Substitutions in an antibody Fv against a DUF3467 domain-containing protein

The target was a DUF3467 domain-containing protein from a Chloroflexota bacterium. Nothing here was measured: all structures and binding outcomes are computational predictions.

Target: MEADPELITIVEGPPPEFRTVNDEWMYSLLDSARPFFISLCQVRSLKGQILMERCQRTWHAQRSIHLDFPTMSGLRKQLEIVAAKYEALPEGDLLNLWVRHQPQDIQDNMPRRADEDEA

Starting design: VH: QVQLVQSGAEVKKPGASVKVSCKASGYTGTDYEVSWVRQAPGQGIEWMGWILLYNGRTNYAQKVQGRVTMTTDRSTSTAYMDLRSLRSDDTAVYYCARDNEPENTISYFFDAMDVWGQGTTVTVSS VL: DVVMTQSPLSLPVTLGQPASISCRSSQSLLDRFGYIDLNWFQQRPGQSPRRLIYKVSSRDSGVPDRFSGSGSGTDFTLKISRVEAEDVGFYYCMQMLNLRGTFGGGTKVEIK

The prefixes H: and L: mark the antibody's heavy and light chains, and residues without a prefix belong to the target. Numbering is sequential along each chain.

In the starting model, CDR-H3 lay along the target from Thr9 to Glu12, pairing backbone to backbone and setting H:Ile106 among hydrophobic side chains. H:Trp50, H:Leu52 and H:Phe110 gathered around target Leu46. Salt bridges joined H:Arg57 to Asp93, H:Glu101 to Lys47, L:Arg32 to Glu91 and L:Lys55 to Glu12. Each variant was made from, and compared with, the best design so far, called the working design.

1. The first variant was H:p.Asn104Phe + L:p.Tyr54Phe. H:Asn104 in CDR-H3 had hydrogen-bonded to Arg54 and the Thr9 backbone, and framework residue L:Tyr54 to Glu12. From what the model said, the pair likely had little effect on binding, and it was not kept. H:Phe104 retained the backbone bond and rested against Leu51 and Arg54, while L:Phe54 lay against Glu12. New packing may have offset the lost side-chain hydrogen bonds.

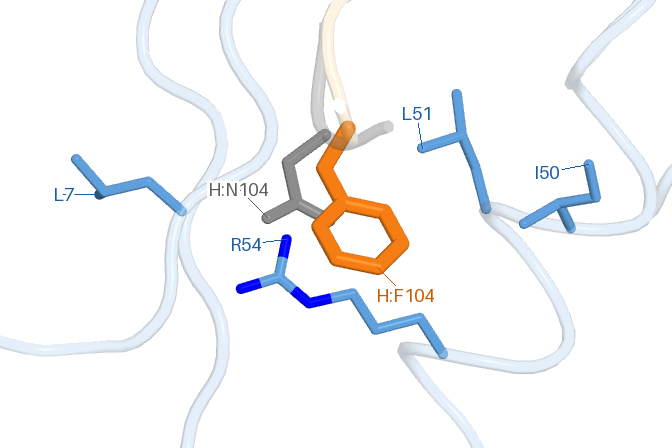
H:p.Asn104Phe is shown with the old side chain in gray, the new one in orange, and target Leu7, Ile50, Leu51 and Arg54 in blue. Only one of the repeated predictions is pictured each time, with dashes for its possible hydrogen bonds; a bond that most other predictions lack is treated as absent in the text.

2. H:p.Glu101Gly + L:p.Arg32Trp replaced the CDR-H3 partner of Lys47 and the CDR-L1 partner of Glu91. In the computational screen, this was predicted to weaken binding, and the working design stood. The glycine only grazed Lys47, and the tryptophan settled against Gln42 and Leu94. Losing both salt bridges probably outweighed the new packing, though the cost could not be divided between the substitutions.

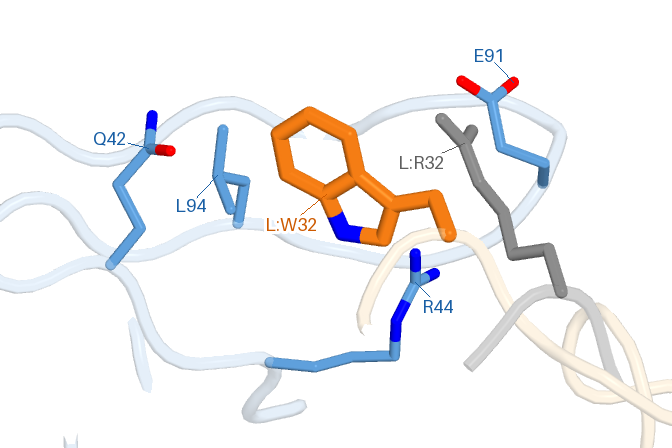
L:p.Arg32Trp is shown with target Gln42, Arg44, Glu91 and Leu94.

3. H:p.Tyr32Lys + H:p.Glu101Lys changed a CDR-H1 tyrosine with no lasting target contact and the glutamate paired with Lys47. Judged against the working design, the variant's predicted hold was firmer, and both lysines were carried forward. H:Lys101 formed a salt bridge with Glu12, while H:Asp99 took over as the partner of Lys47. Serving both target charges may explain the gain. H:Lys32 sat near the positive Lys47, normally an unfavorable arrangement, so its contacts suggested no benefit.

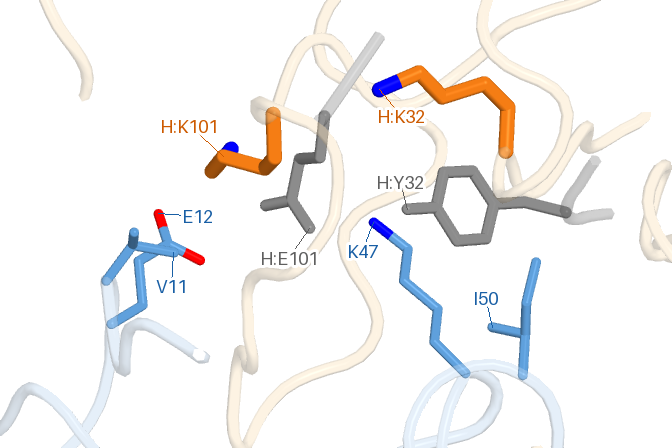
H:p.Tyr32Lys + H:p.Glu101Lys is shown with target Val11, Glu12, Lys47 and Ile50.

4. H:p.Arg57Trp + L:p.Phe33Leu altered the CDR-H2 arginine bridging to Asp93 and a CDR-L1 ring lying against Arg44 and Leu94. Relative to the working design, the pair made a far poorer predicted binder and was dropped. The model could not place the antibody reliably, so no new contacts could be read. Tryptophan's inability to form the Asp93 salt bridge was one plausible cause.

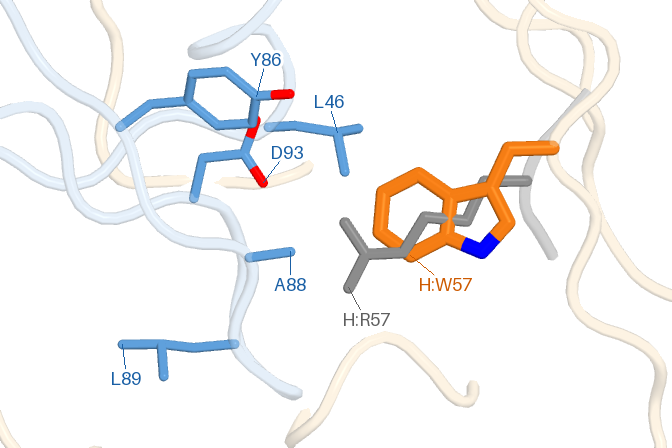
H:p.Arg57Trp is shown with target Leu46, Tyr86, Ala88, Leu89 and Asp93.

5. H:p.Arg57Lys, on its own, exchanged the partner of Asp93 for another positive residue. Predicted affinity went sharply down, and the arginine stayed. The lysine found no stable contact with the target, and packing at Pro14 and Glu91 also shifted. Charge alone was apparently insufficient: the site probably suited arginine's longer reach and its flat guanidinium group, which can donate several hydrogen bonds.

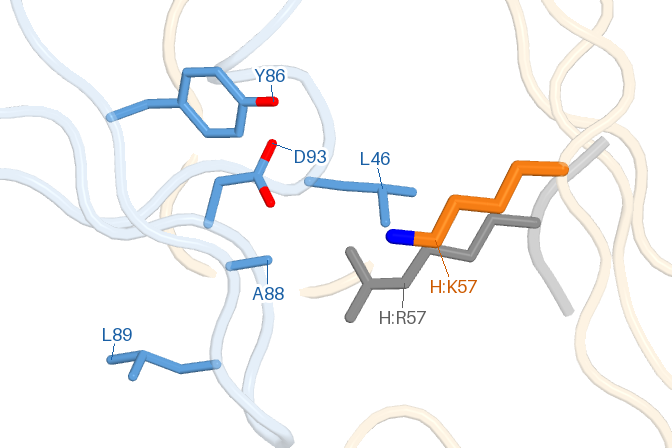
H:p.Arg57Lys is shown with target Leu46, Tyr86, Ala88, Leu89 and Asp93.

6. H:p.Glu33Ile replaced a CDR-H1 glutamate that rested against Leu46. Built into the working design, the substitution tightened modelled binding and was kept. The isoleucine touched both Leu46 and Lys47, and H:Glu103 gained contact with Ile50 and a salt bridge to the target's Arg57. A hydrophobic side chain likely suited the Leu46 surface better than a carboxylate, which is costly to withdraw from water.

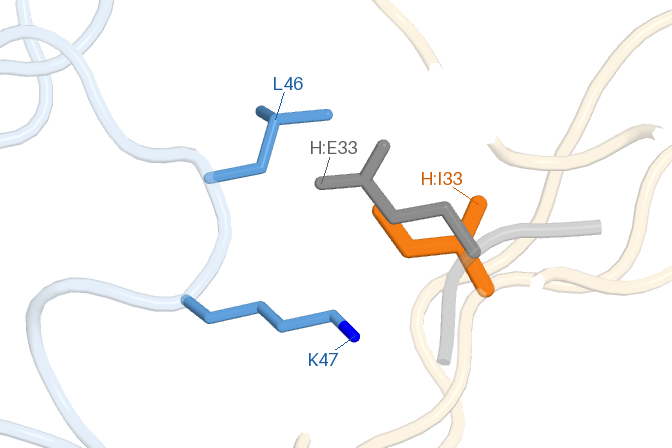
H:p.Glu33Ile is shown with target Leu46 and Lys47.

7. H:p.Lys32Gln + H:p.Leu52Met changed the lysine near Lys47 and a CDR-H2 leucine that now only brushed Leu46. According to the model, the pair likely diminished binding, and it was set aside. The glutamine made no lasting contact, while the methionine packed against Leu46. Removing a like charge and adding packing would ordinarily help, so the local contacts did not explain the result. Losses elsewhere, including the new H:Glu103 contacts, may have contributed.

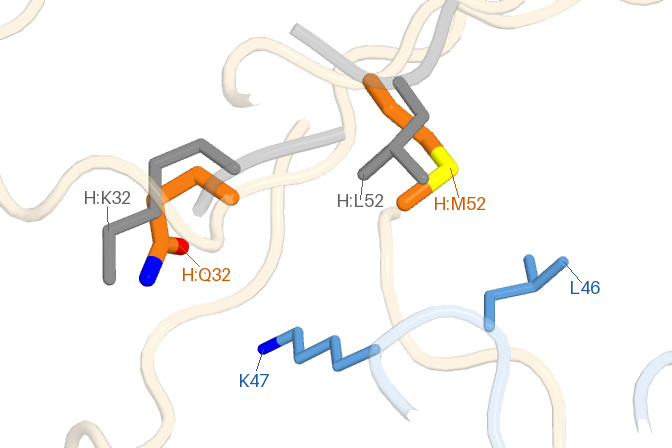
H:p.Lys32Gln + H:p.Leu52Met is shown with target Leu46 and Lys47.

8. L:p.Phe33Asp + L:p.Tyr35Val replaced CDR-L1 rings that lay against Arg44 and Pro14, respectively. The screen predicted essentially unchanged binding, and the working design stood. The aspartate formed a salt bridge with Arg44, and the valine still reached Pro14. The new charge pair may have just repaid the loss of aromatic surface.

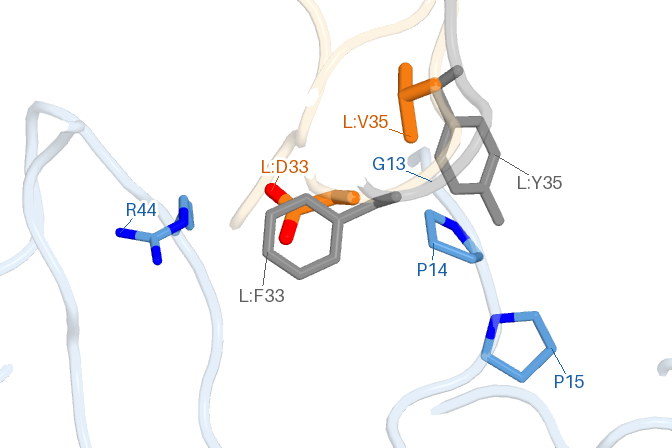
L:p.Phe33Asp + L:p.Tyr35Val is shown with target Gly13, Pro14, Pro15 and Arg44.

9. Next came H:p.Asp31Val + H:p.Phe109Met. The backbone of H:Asp31 in CDR-H1 had hydrogen-bonded to Lys47, and H:Phe109 in CDR-H3 had rested on Glu12. Against the working design, the computed hold was far looser, and neither substitution was kept. The valine had no consistent contact, the methionine scarcely reached Glu12, and H:Lys32 and H:Ile33 lost touch with Lys47. This suggested that CDR-H1 had partly disengaged, though either substitution could have been responsible.

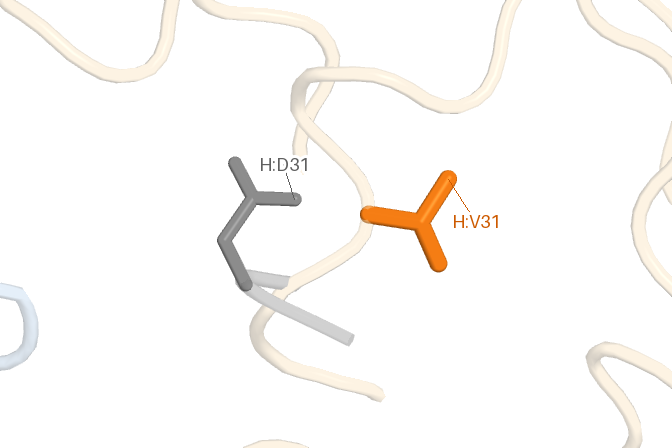
H:p.Asp31Val is shown with the old binder laid onto the new pose and no target residue near enough to draw.

10. L:p.Ser58Thr added a methyl group to a CDR-L2 residue with no regular target contact. Relative to the working design, it made an equivalent predicted binder and was not adopted. The threonine also stayed clear of the target, which probably explained the indifference.

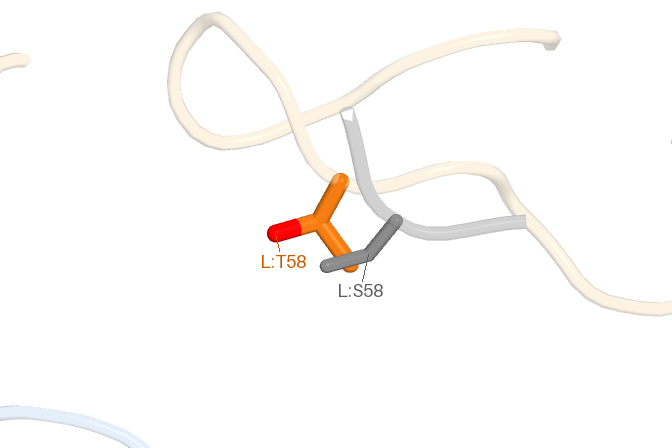
L:p.Ser58Thr is shown with no target residue near enough to draw.

11. This variant was H:p.Tyr54Gly + H:p.Ile106Met. H:Tyr54 in CDR-H2 had covered Gln49 and Ile50 on a target helix and hydrogen-bonded to Glu53, while H:Ile106 had nestled among Ile8, Ile10, Val43 and Leu51. Computed affinity went down, and the pair was rejected. The methionine kept the backbone bonds to Thr9 and Val11 and occupied much the same pocket, trading Ile8 for Ser45 and Leu95. The glycine hardly met Ile50, making the missing ring a plausible cause, although the methionine may also have fitted less well.

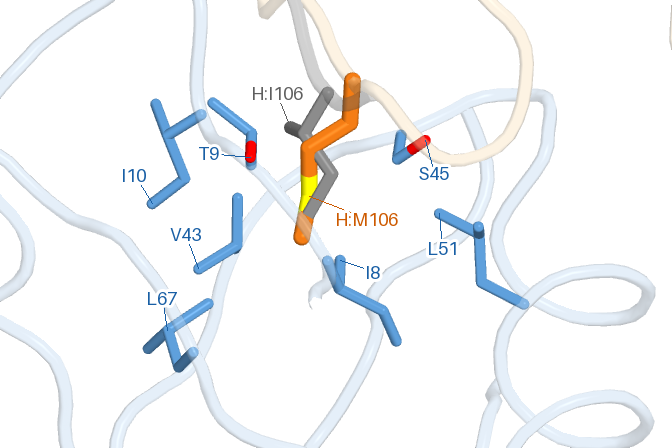
H:p.Ile106Met is shown with target Ile8, Thr9, Ile10, Val43, Ser45, Leu51 and Leu67.

12. H:p.Asp99Thr + H:p.Phe109Glu changed, within CDR-H3, the salt-bridge partner of Lys47 and the ring against Glu12. Introduced into the working design, the pair greatly loosened predicted binding and was discarded. The threonine lost the salt bridge, although H:Asp31 formed one with Lys47 instead, and the new glutamate lay close to Glu12. Repulsion between those carboxylates and rearrangement around Lys47 could both have contributed.

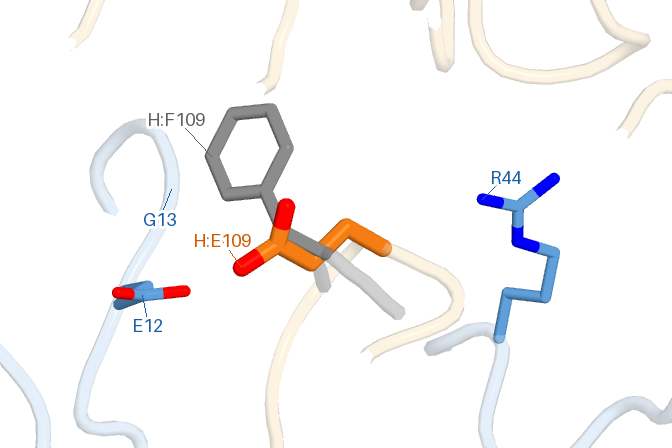
H:p.Phe109Glu is shown with target Glu12, Gly13 and Arg44.

13. H:p.Asn55Tyr + H:p.Arg57Gly altered CDR-H2, where the asparagine had skimmed Gln49 and the arginine had bonded to Tyr86 and Asp93. By the model's account, the pair likely diminished binding, and it was not kept. The tyrosine lay on Gln49 and Ile50 and hydrogen-bonded to Glu53, while the glycine offered no lasting contact. Losing arginine was again the probable cost. The tyrosine may have cushioned it, since the drop was smaller than in variants 4 and 5.

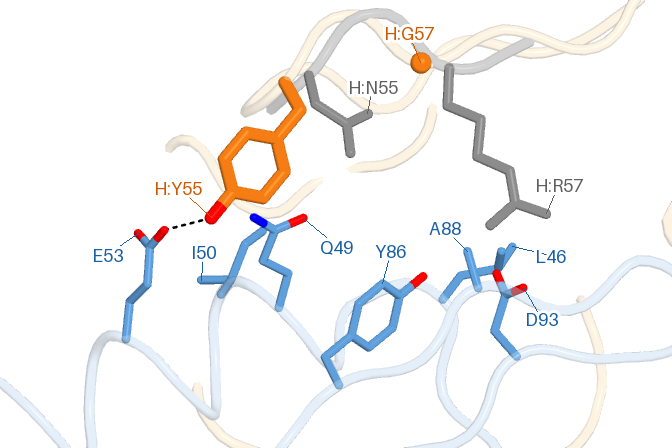
H:p.Asn55Tyr + H:p.Arg57Gly is shown with target residues including Gln49, Ile50, Glu53, Tyr86 and Asp93.

14. H:p.Lys32Asp + H:p.Phe110Val reversed the charge near Lys47 and shrank a CDR-H3 side chain resting on Leu46. In the screen, the pair was predicted to weaken binding, so the working design remained. The aspartate made a salt bridge with Lys47 and the valine still touched Leu46, but H:Glu103 lost its contacts with the target's Ile50 and Arg57. Thinner coverage of Leu46 may have mattered. So may the removal of H:Lys32, as in variant 7, though neither variant isolated it.

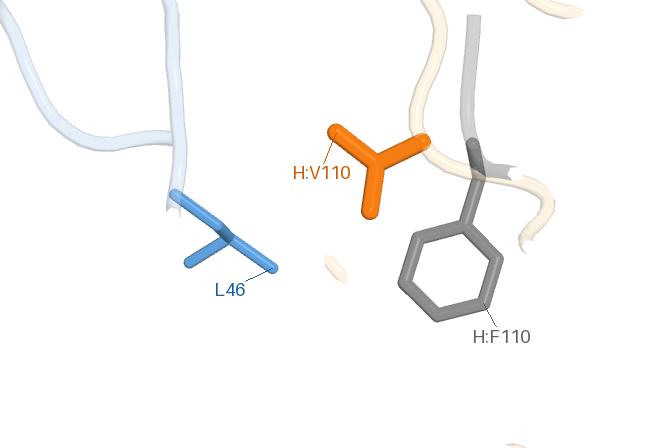
H:p.Phe110Val is shown with target Leu46.

15. The next pair was H:p.Tyr108Gln + L:p.Lys55Asn. H:Tyr108 in CDR-H3 had paired with the Glu12 backbone and lain against Gly13, Pro14 and Arg44, and L:Lys55 in CDR-L2 had formed a salt bridge with Glu12. Judged against the working design, the modelled hold was firmer, and both substitutions were carried forward. The glutamine kept the backbone pairing, packed against Gly13 and Val43, and hydrogen-bonded to the Pro14 backbone, while its own backbone bonded to Arg44. The asparagine made no regular contact. The added hydrogen bonds may have outweighed the lost salt bridge, but neither substitution was tested alone. The H:Glu103 contacts vanished here too, so their loss was a doubtful explanation for earlier declines.

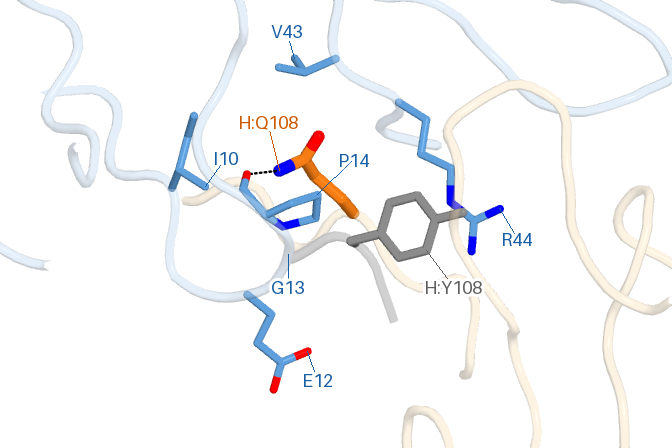
H:p.Tyr108Gln is shown with target Ile10, Glu12, Gly13, Pro14, Val43 and Arg44.

16. H:p.Ile106Asn + L:p.Asn98Val replaced the isoleucine in the hydrophobic pocket and a CDR-L3 residue against Glu91. Relative to the working design, the pair made a far poorer predicted binder and was dropped. H:Asn106 hydrogen-bonded to the Arg44 backbone but lost packing with Ile8, Val43 and Leu51, along with the backbone bond to Val11. L:Val98 only brushed Pro90 and Glu91. A polar amide in a nonpolar pocket was the likelier cause, though it was not isolated.

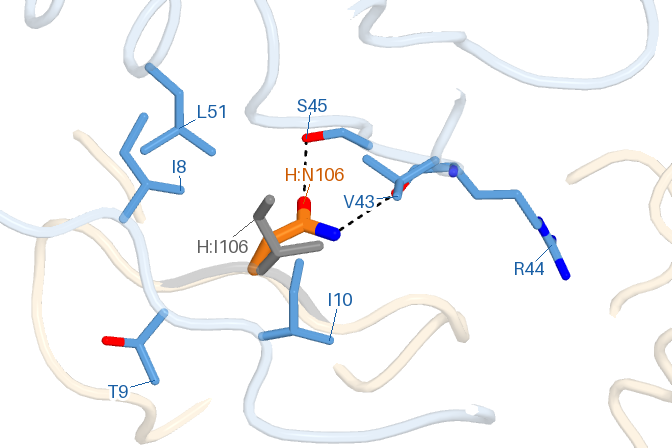
H:p.Ile106Asn is shown with target Ile8, Thr9, Ile10, Val43, Arg44, Ser45 and Leu51.

The best design overall was variant 15, carrying H:p.Tyr32Lys + H:p.Glu33Ile + H:p.Glu101Lys + H:p.Tyr108Gln + L:p.Lys55Asn. It was predicted to bind far better than the starting design, with a confidently modelled interface.

Final design: VH: QVQLVQSGAEVKKPGASVKVSCKASGYTGTDKIVSWVRQAPGQGIEWMGWILLYNGRTNYAQKVQGRVTMTTDRSTSTAYMDLRSLRSDDTAVYYCARDNKPENTISQFFDAMDVWGQGTTVTVSS VL: DVVMTQSPLSLPVTLGQPASISCRSSQSLLDRFGYIDLNWFQQRPGQSPRRLIYNVSSRDSGVPDRFSGSGSGTDFTLKISRVEAEDVGFYYCMQMLNLRGTFGGGTKVEIK

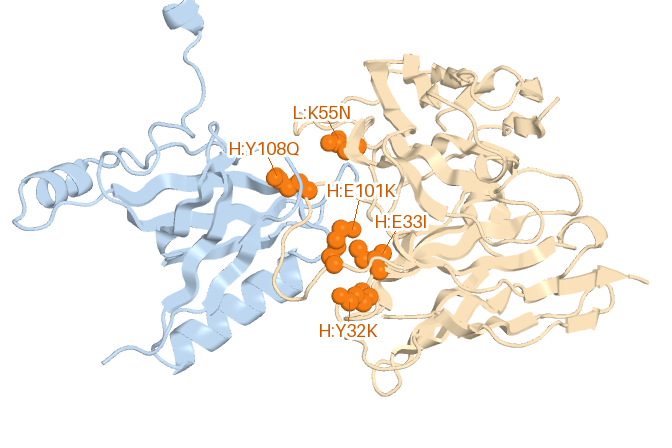
The final complex is shown with the target in pale blue, the binder in pale orange, and side chains that differ from the start as orange spheres.

Against this target, the predictions favored a CDR-H3 that paired with the backbone from Thr9 to Glu12 and placed a hydrophobic side chain, preferably H:Ile106, among Ile8, Ile10, Val43 and Leu51. They favored nonpolar cover for Leu46 from H:Ile33, H:Trp50 and H:Phe110, and specifically arginine, H:Arg57, facing Tyr86 and Asp93. The evidence was cleanest for H:Ile33 and H:Arg57, whose positions were each changed alone.

Paired substitutions gave more tentative support to an acid, H:Asp99, at Lys47, to H:Lys101 and H:Phe109 beside Glu12, to an aromatic H:Tyr54 on the helix, and to a hydrogen-bonding H:Gln108 near Pro14 and Arg44. H:Lys32 also accompanied better predictions, for reasons its contacts did not reveal. The predictions argued against replacing H:Arg57, even with lysine, and less directly against a polar residue in the pocket, an acid beside Glu12, or trimming the rings that covered Leu46 and the helix.